# A nanobody against nitrogen regulatory protein P-II 1

A glutamine near the end of a helix marked this site on nitrogen regulatory protein P-II 1 from Aeriscardovia aeriphila, with several acidic side chains nearby. The binder was a nanobody, numbered here sequentially along its chain. All structures and binding outcomes came from computational prediction, not measurement.

Target sequence: MKIVTAVIKPECLDACKTALAQAGVRGMTLTSVSGFGQEVGHSEVYRGARYNSDLITRVRIDVVSADEDADTLVNVLVEAAKTGNDGDGFIWVAPLDRVVRINTGDENEAAL

Starting nanobody: EVQLVESGGGLVQAGGSLRLSCVASGIIDDKSALAWYRQPPGNERDWVATILSKGAAYADSVKGRFTVSRDNAKNTLYLQMNSLEPEDTATYYCWDHRRRIWGQGTLVTVSS

The two are predicted to dock like this:
Amino acid sequence: MKIVTAVIKPECLDACKTALAQAGVRGMTLTSVSGFGQEVGHSEVYRGARYNSDLITRVRIDVVSADEDADTLVNVLVEAAKTGNDGDGFIWVAPLDRVVRINTGDENEAAL
Amino acid sequence: EVQLVESGGGLVQAGGSLRLSCVASGIIDDKSALAWYRQPPGNERDWVATILSKGAAYADSVKGRFTVSRDNAKNTLYLQMNSLEPEDTATYYCWDHRRRIWGQGTLVTVSS
Repeated sequence: MKIVTAVIKPECLDACKTALAQAGVRGMTLTSVSGFGQEVGHSEVYRGARYNSDLITRVRIDVVSADEDADTLVNVLVEAAKTGNDGDGFIWVAPLDRVVRINTGDENEAAL
Repeated sequence: EVQLVESGGGLVQAGGSLRLSCVASGIIDDKSALAWYRQPPGNERDWVATILSKGAAYADSVKGRFTVSRDNAKNTLYLQMNSLEPEDTATYYCWDHRRRIWGQGTLVTVSS
């Protein structure tokens, strides 16, 4: 089992949700996050001093998948979230030891 | 390179059934998410169904009526369409998410 995680621009969320659904994904977890990256920070002035804000708002998408499907989901997410500009985000894949569907007790691939 | 060829389209009365086939010229394996899309006359291409290594997903408009399946030994993707409605009239295409290739399409016409 794998977890596929993407941190993307908020404006790409609808495209990513649609693309994942059309690739056969029936569920995902969404988390609002703040990040730091290559995007140029904002300059702000407070009490006569200049400050930079490097934190930016992003959306984290988590999808549990079978091992065989993870590469396809990465490619689907890259296509849906790509703008070509700084701050398009990252995708990573990590192994999962155990997945359980709460209502049925189904485990691993059966839980999907 | 892999090519996809759809077949099984035709004219059918409302309430009828058809089974579409999509034959690949190369090996289809469990790492490919394979999908059916359809394009109604004069409209955009809509997602119908996707089969993953484990399980399948369906557009709301076809749930309970259509079933997607695959036979990897025959390099073939199937779409069983039951309880057909005139709104199901379209050219049906198969799609390989991994290789990003389309089939040529097969026309389904559902008369009232």

Initially, the binder's framework residues Tyr37 and Trp47, along with Thr50 in CDR2 and His97 in CDR3, hydrogen-bonded to that glutamine, target Gln22. Binder Ser53 hydrogen-bonded to target Asp69, and binder Arg100 formed a salt bridge with target Glu79. Each variant was built on and compared with the best design so far, called the reference.

## Variant 1

With T50P+S53T+K54R+R98Y, predicted affinity fell sharply. No reliable pose emerged, so the new contacts were unknown. Proline lacks the hydroxyl with which Thr50 could bond to the backbone of target Gln22, a possible cost. The replacements beside target Asp69, Glu109 and Thr72 could also have contributed.

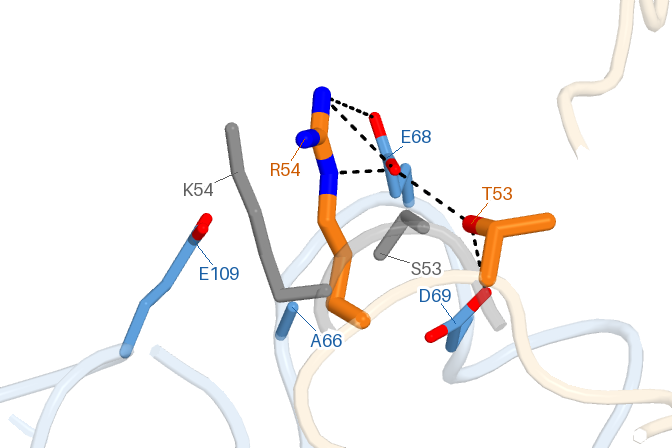
K54R and S53T near target Ala66, Glu68, Asp69 and Glu109, with old side chains gray, new ones orange and target residues blue. In every panel, a dashed line is a polar contact in that particular model; some don't hold up in repeat predictions, and the text doesn't count them.

## Variant 2

The K31D+T50W+L52N+R100Y variant was predicted to bind far less well than the reference, and it could not be placed with confidence. Tyrosine could not reproduce Arg100's salt bridge to target Glu79, and tryptophan may have been too bulky for Thr50's place against target Ala23 and Gly24.

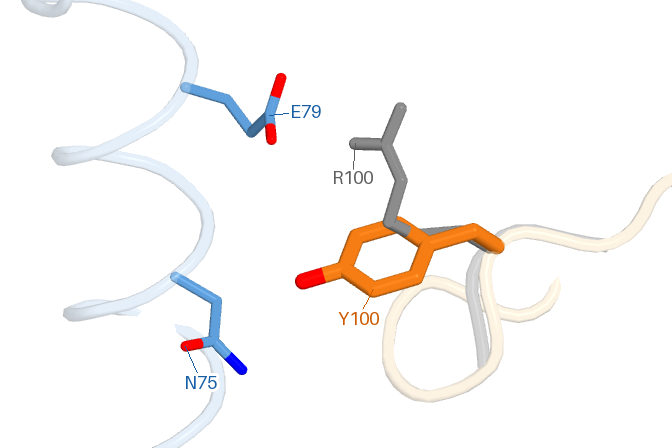
R100Y near target Asn75 and Glu79, with the variant laid onto the earlier design's pose.

## Variant 3

Following S53R, modelled binding was much weaker. Ser53 had held target Asp69 through backbone and side-chain hydrogen bonds, whereas the arginine version found no dependable pose. A positive charge beside an aspartate was evidently not enough in this setting.

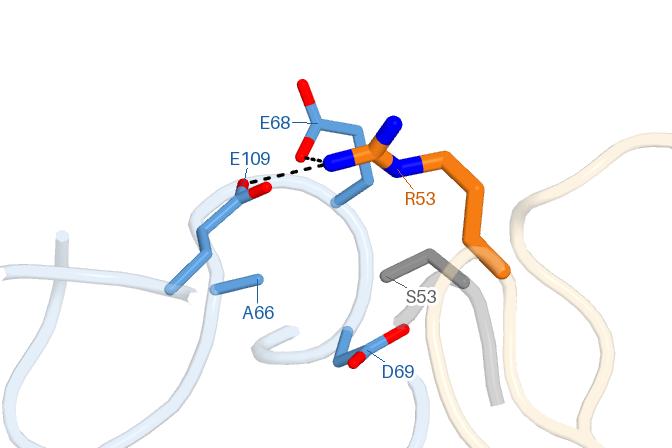
S53R near target Ala66, Glu68, Asp69 and Glu109.

## Variant 4

S53R+G55R+A56T+H97F outperformed the reference in predicted binding and took its place. In CDR2, Arg53 now formed a salt bridge with target Asp69. Arg55, where glycine had made no lasting contact, hydrogen-bonded to the backbone of target Leu112 and lay against target Arg26 despite their like charges. Thr56 stayed clear of the target.

In CDR3, Phe97 gave up histidine's hydrogen bond to target Gln22 but rested against Gln22, Ala23 and Val76, a largely nonpolar surface suited to an aromatic ring. Binder Lys31 and Trp47 also lost hydrogen bonds. Since S53R alone had fared badly, the gain depended on at least one of its companions.

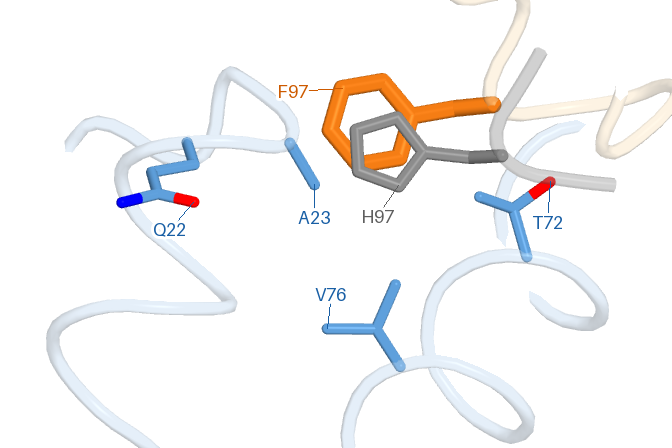
H97F near target Gln22, Ala23, Thr72 and Val76.

## Variant 5

For L52V+R55S+F97Y+R98Y, computed affinity declined steeply, and no clear pose remained. Serine was probably too short to span Arg55's contacts with target Arg26 and Leu112, while Tyr97 added a hydroxyl to the ring that had lain beside target Val76. The individual effects could not be separated.

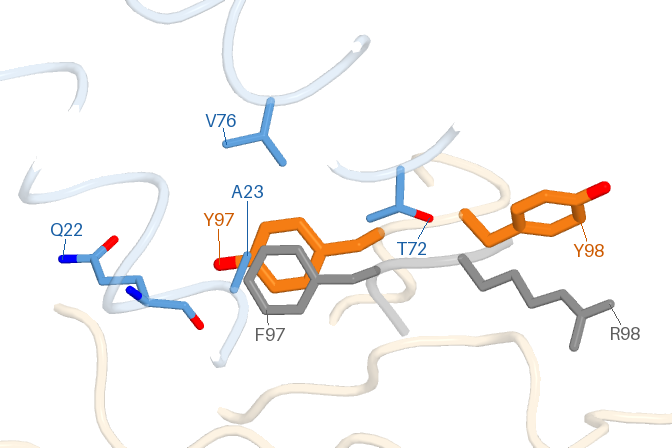
F97Y and R98Y near target Gln22, Ala23, Thr72 and Val76.

## Variant 6

With L52D+R53F+R55H+R98S, expected affinity dropped greatly, and the binder's placement was uncertain. Three arginines were removed, including the partner of target Asp69, and a negative charge was added near that same aspartate. Both changes plausibly suited this acidic surface poorly.

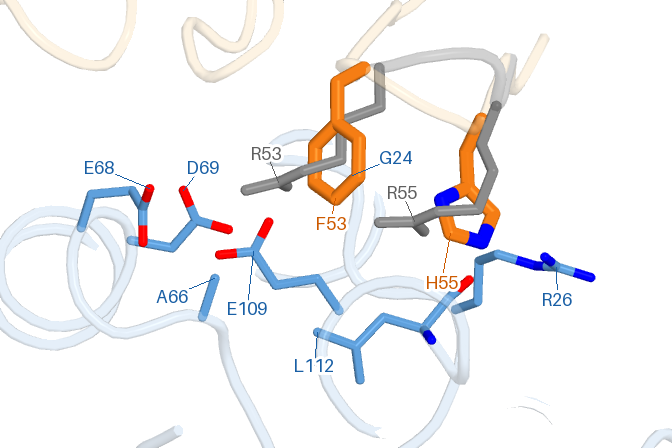
R55H and R53F, laid onto the earlier design's pose, near target Gly24, Arg26, Ala66, Glu68, Asp69, Glu109 and Leu112.

## Variant 7

The K31Y+R53H+R55K variant fell far short of the reference in predicted binding and gave no trustworthy pose. In the reference, Lys31 in CDR1 paired with target Glu68, and Arg53 with target Asp69. Neither tyrosine nor a mostly neutral histidine was likely to sustain those salt bridges.

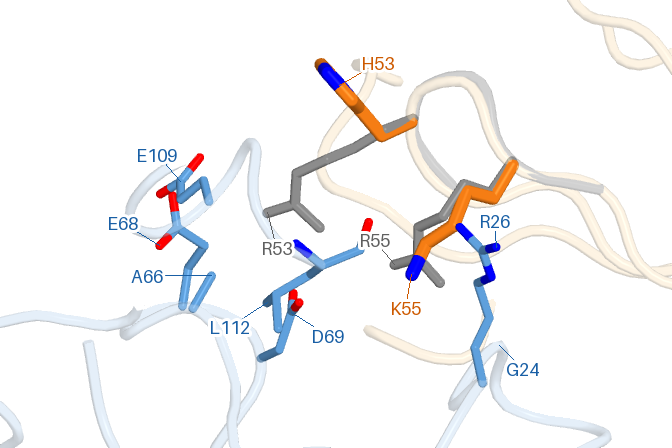
R53H and R55K, laid onto the earlier design's pose, near target Gly24, Arg26, Ala66, Glu68, Asp69, Glu109 and Leu112.

## Variant 8

After D29I+L52V+R53G+F97Y, the binder was predicted to bind more weakly. Tyr97 kept the ring's contacts, added target Thr72 and hydrogen-bonded to the backbone of target Gln22. Ile29 remained off the interface, and Val52, like leucine, only grazed it. Gly53 lost the salt bridge to target Asp69, the most visible cost.

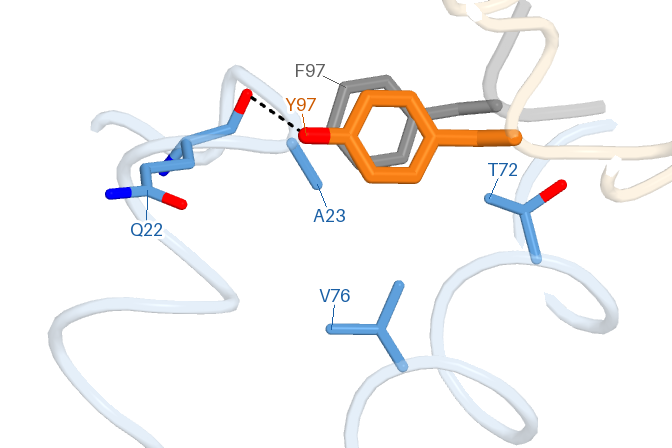
F97Y near target Gln22, Ala23, Thr72 and Val76.

## Variant 9

D29V+K31E+R53G+R98Y left the reference much the better predicted binder. The variant had no well-defined pose. Glu31 put a negative charge where lysine had paired with target Glu68, and Gly53 again removed the partner of target Asp69, so a poorer charge match was a plausible cause.

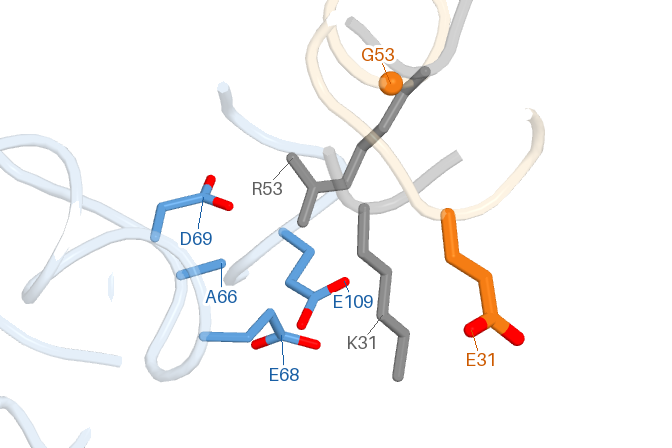
R53G and K31E near target Ala66, Glu68, Asp69 and Glu109, with the variant laid onto the earlier design's pose.

## Variant 10

For R98Y alone, predicted affinity declined sharply. Arg98 in CDR3 had only brushed target Thr72, whereas tyrosine lay against target Asp71 and made a backbone hydrogen bond to target Asn75. Binder Trp47, Thr50 and Val52's predecessor Leu52 gained contacts too. These contacts did not explain the loss, though removing a positive charge near an acidic helix may have mattered. The same replacement could have burdened variants 1, 5 and 9.

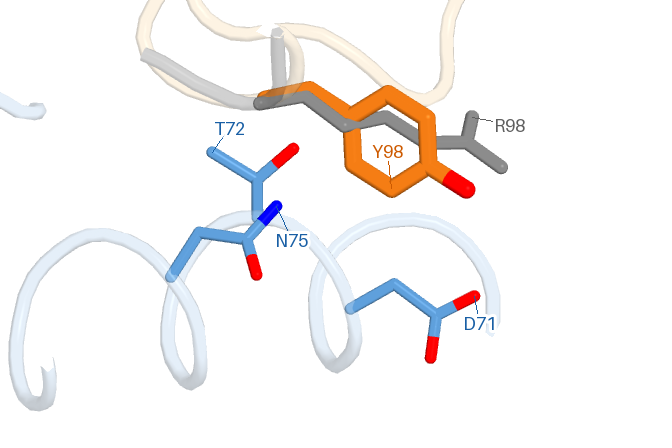
R98Y near target Asp71, Thr72 and Asn75, with the old binder laid onto the new pose.

## Variant 11

With D29I+L52V+A57S, predicted affinity increased, and this variant became the reference. Ile29 made no steady contact, Val52 remained marginal, and Ser57 in CDR2 just reached target Ala21, while binder Phe97 lost touch with target Val76. The contacts offered no clear reason for the gain. Because variant 8 had shared D29I+L52V, its decline more likely arose from R53G or F97Y.

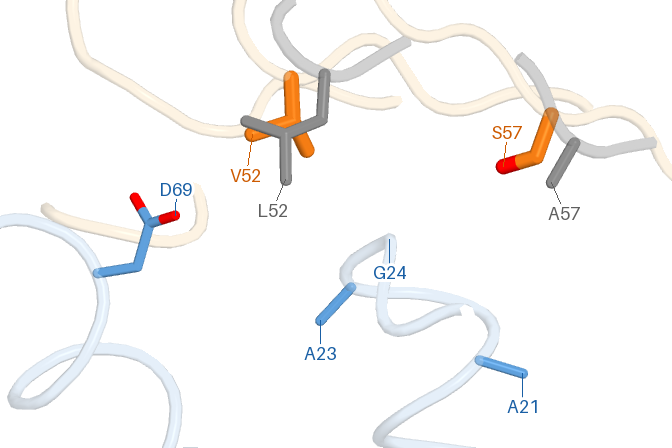
L52V and A57S near target Ala21, Ala23, Gly24 and Asp69.

## Variant 12

The R99H variant surpassed the reference in modelled binding and was carried forward. Neither side chain at this CDR3 position made lasting contact with the target. However, binder Phe97 now met target Thr72 and Val76, and binder Thr56 gained a backbone hydrogen bond to target Arg26. The benefit appeared indirect, perhaps through the seating of the loops.

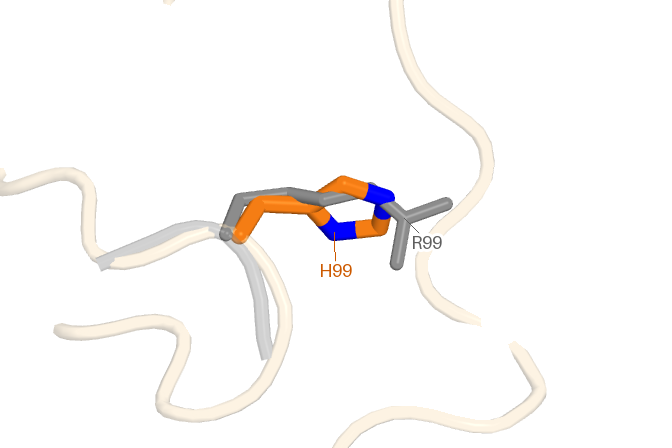
R99H, with no target residue close enough to be drawn.

## Variant 13

Following K31T+T50S+R55K+R100L, predicted binding was far weaker. Ser50 kept the hydrogen bond to target Gln22 but, lacking threonine's methyl group, lost the packing against Gln22 and Ala23. Lys55 still bonded to target Leu112 but no longer to target Gly24. Leu100 stayed against target Asn75 without the salt bridge to Glu79, and Thr31 made no steady contact. Binder Arg53 also lost its link to target Glu68. Even the conservative replacements had shed contacts, though none could be blamed alone.

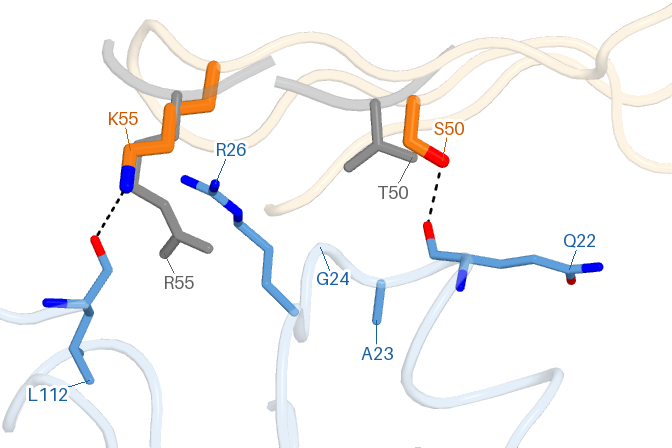
R55K and T50S near target Gln22, Ala23, Gly24, Arg26 and Leu112.

## Variant 14

R53L left the reference far ahead in predicted binding. In this reference, Arg53 formed salt bridges with target Glu68, Asp69 and Glu109, whereas leucine only skimmed Glu109. A nonpolar side chain apparently had little to offer these clustered carboxylates.

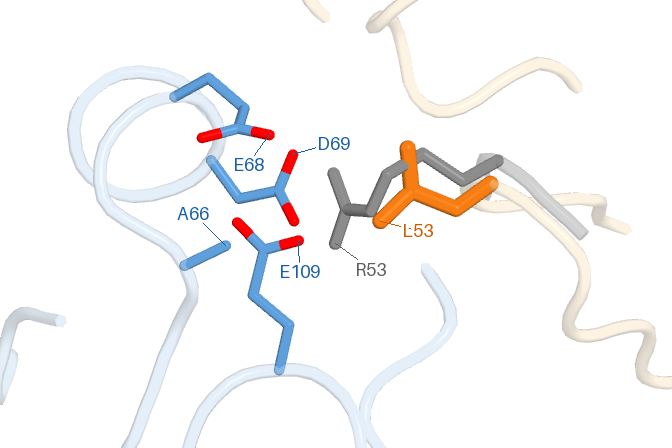
R53L near target Ala66, Glu68, Asp69 and Glu109.

## Variant 15

For R53P, computed affinity fell steeply, and no reliable pose was found. Proline could supply neither a charge nor a hydrogen-bond donor to the target's acidic cluster, and its ring may also have distorted CDR2.

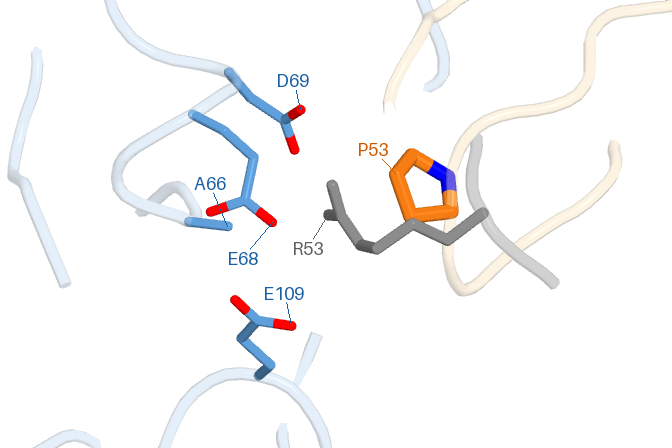
R53P near target Ala66, Glu68, Asp69 and Glu109, with the variant laid onto the earlier design's pose.

## Variant 16

With R53F, expected affinity decreased greatly, and the pose was again unresolved. Phenylalanine retained bulk but could not form arginine's salt bridges, suggesting that size alone did not satisfy this part of the target.

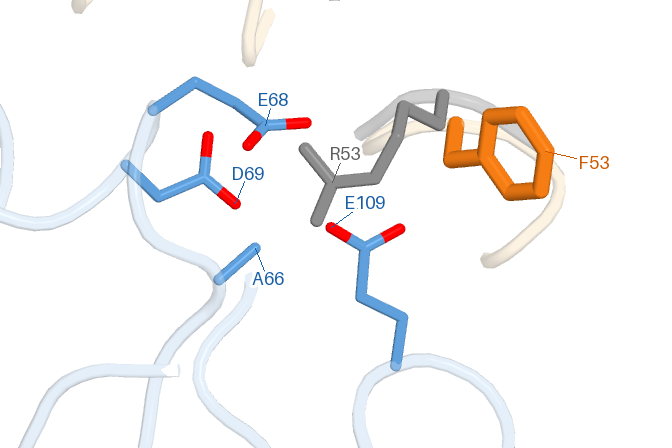
R53F near target Ala66, Glu68, Asp69 and Glu109.

## Variant 17

The S32R+R55S+R98Y+H99N variant trailed the reference by a wide margin in predicted binding. Ser55 kept only a faint contact with target Arg26, losing Gly24 and Leu112. Tyr98 exchanged arginine's hydrogen bond to the backbone of target Glu68 for contacts with Asp71, Thr72 and Asn75, much like those seen in variant 10. Arg32 and Asn99 stayed off the interface, and binder Thr56 lost its backbone bond.

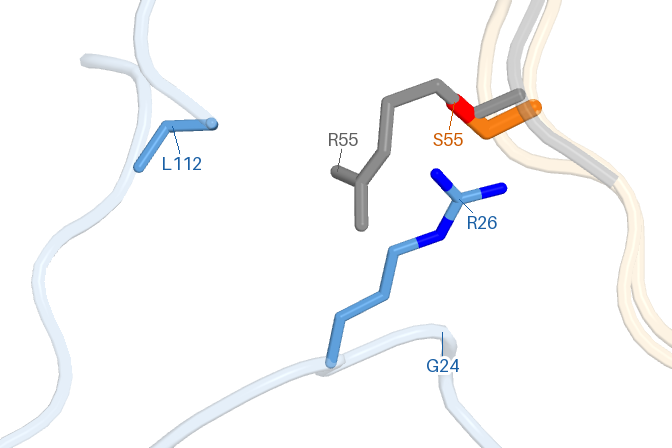
R55S near target Gly24, Arg26 and Leu112.

## Variant 18

After K31R+R53P+S57V, modelled binding was much weaker. Pro53 made no steady contact with the target's acids, and Arg31 did not step in. Val57, like serine, only grazed target Ala21 and Gly24, while binder Tyr37, Arg55 and Thr56 lost contacts. Given variant 15, R53P could have accounted for the decline.

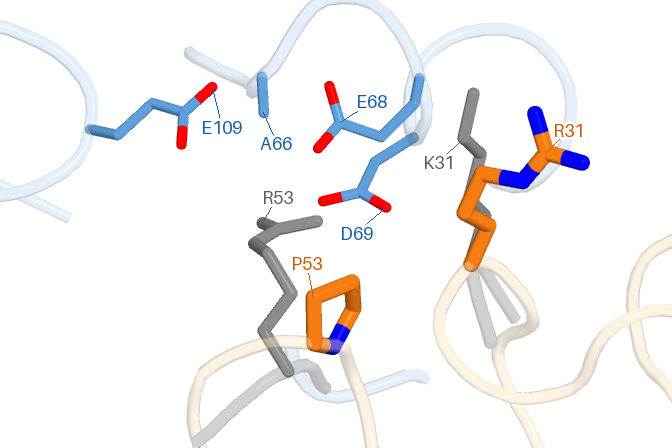
R53P and K31R near target Ala66, Glu68, Asp69 and Glu109.

## What the predictions favored

The best design was variant 12, carrying D29I+L52V+S53R+G55R+A56T+A57S+H97F+R99H. It was predicted to bind far better than the starting nanobody, with moderate confidence in its interface.

Final nanobody: EVQLVESGGGLVQAGGSLRLSCVASGIIIDKSALAWYRQPPGNERDWVATIVRKRTSYADSVKGRFTVSRDNAKNTLYLQMNSLEPEDTATYYCWDFRHRIWGQGTLVTVSS

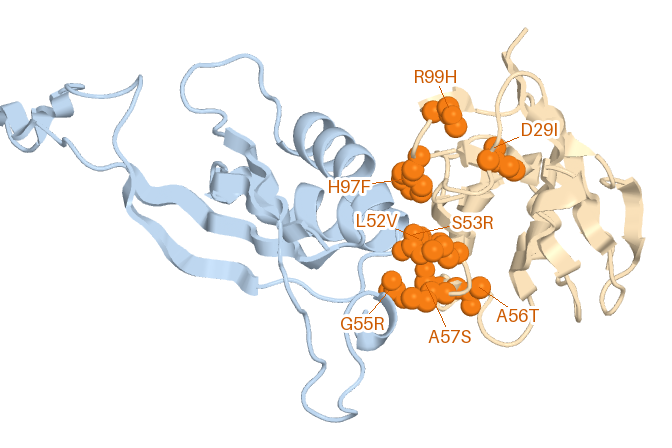
The final complex, with the target pale blue, the binder pale orange and side chains that differ from the start as orange spheres.

Around target Gln22, the favored design used binder Tyr37 and Thr50 for hydrogen bonds, with Trp47 alongside and Phe97 covering target Ala23, Thr72 and Val76. This called for a small hydroxyl-bearing side chain at position 50 and an aromatic ring at 97, although neither preference was tested alone.

Toward the target's acidic residues, the predictions favored arginines: binder Arg53 at Glu68, Asp69 and Glu109, Arg98 at the Glu68 backbone, and Arg100 at Glu79. Arg53 paid off only after accompanying replacements were made. Among these, the long Arg55 reached the backbone of target Gly24 and Leu112, and Thr56 came to bond with target Arg26.

The clearest things to avoid were leucine, proline or phenylalanine at binder position 53 and tyrosine at 98, each of which sharply lowered predicted affinity on its own. Extra contacts did not guarantee a better prediction, and His99 showed that a residue outside the interface could improve one.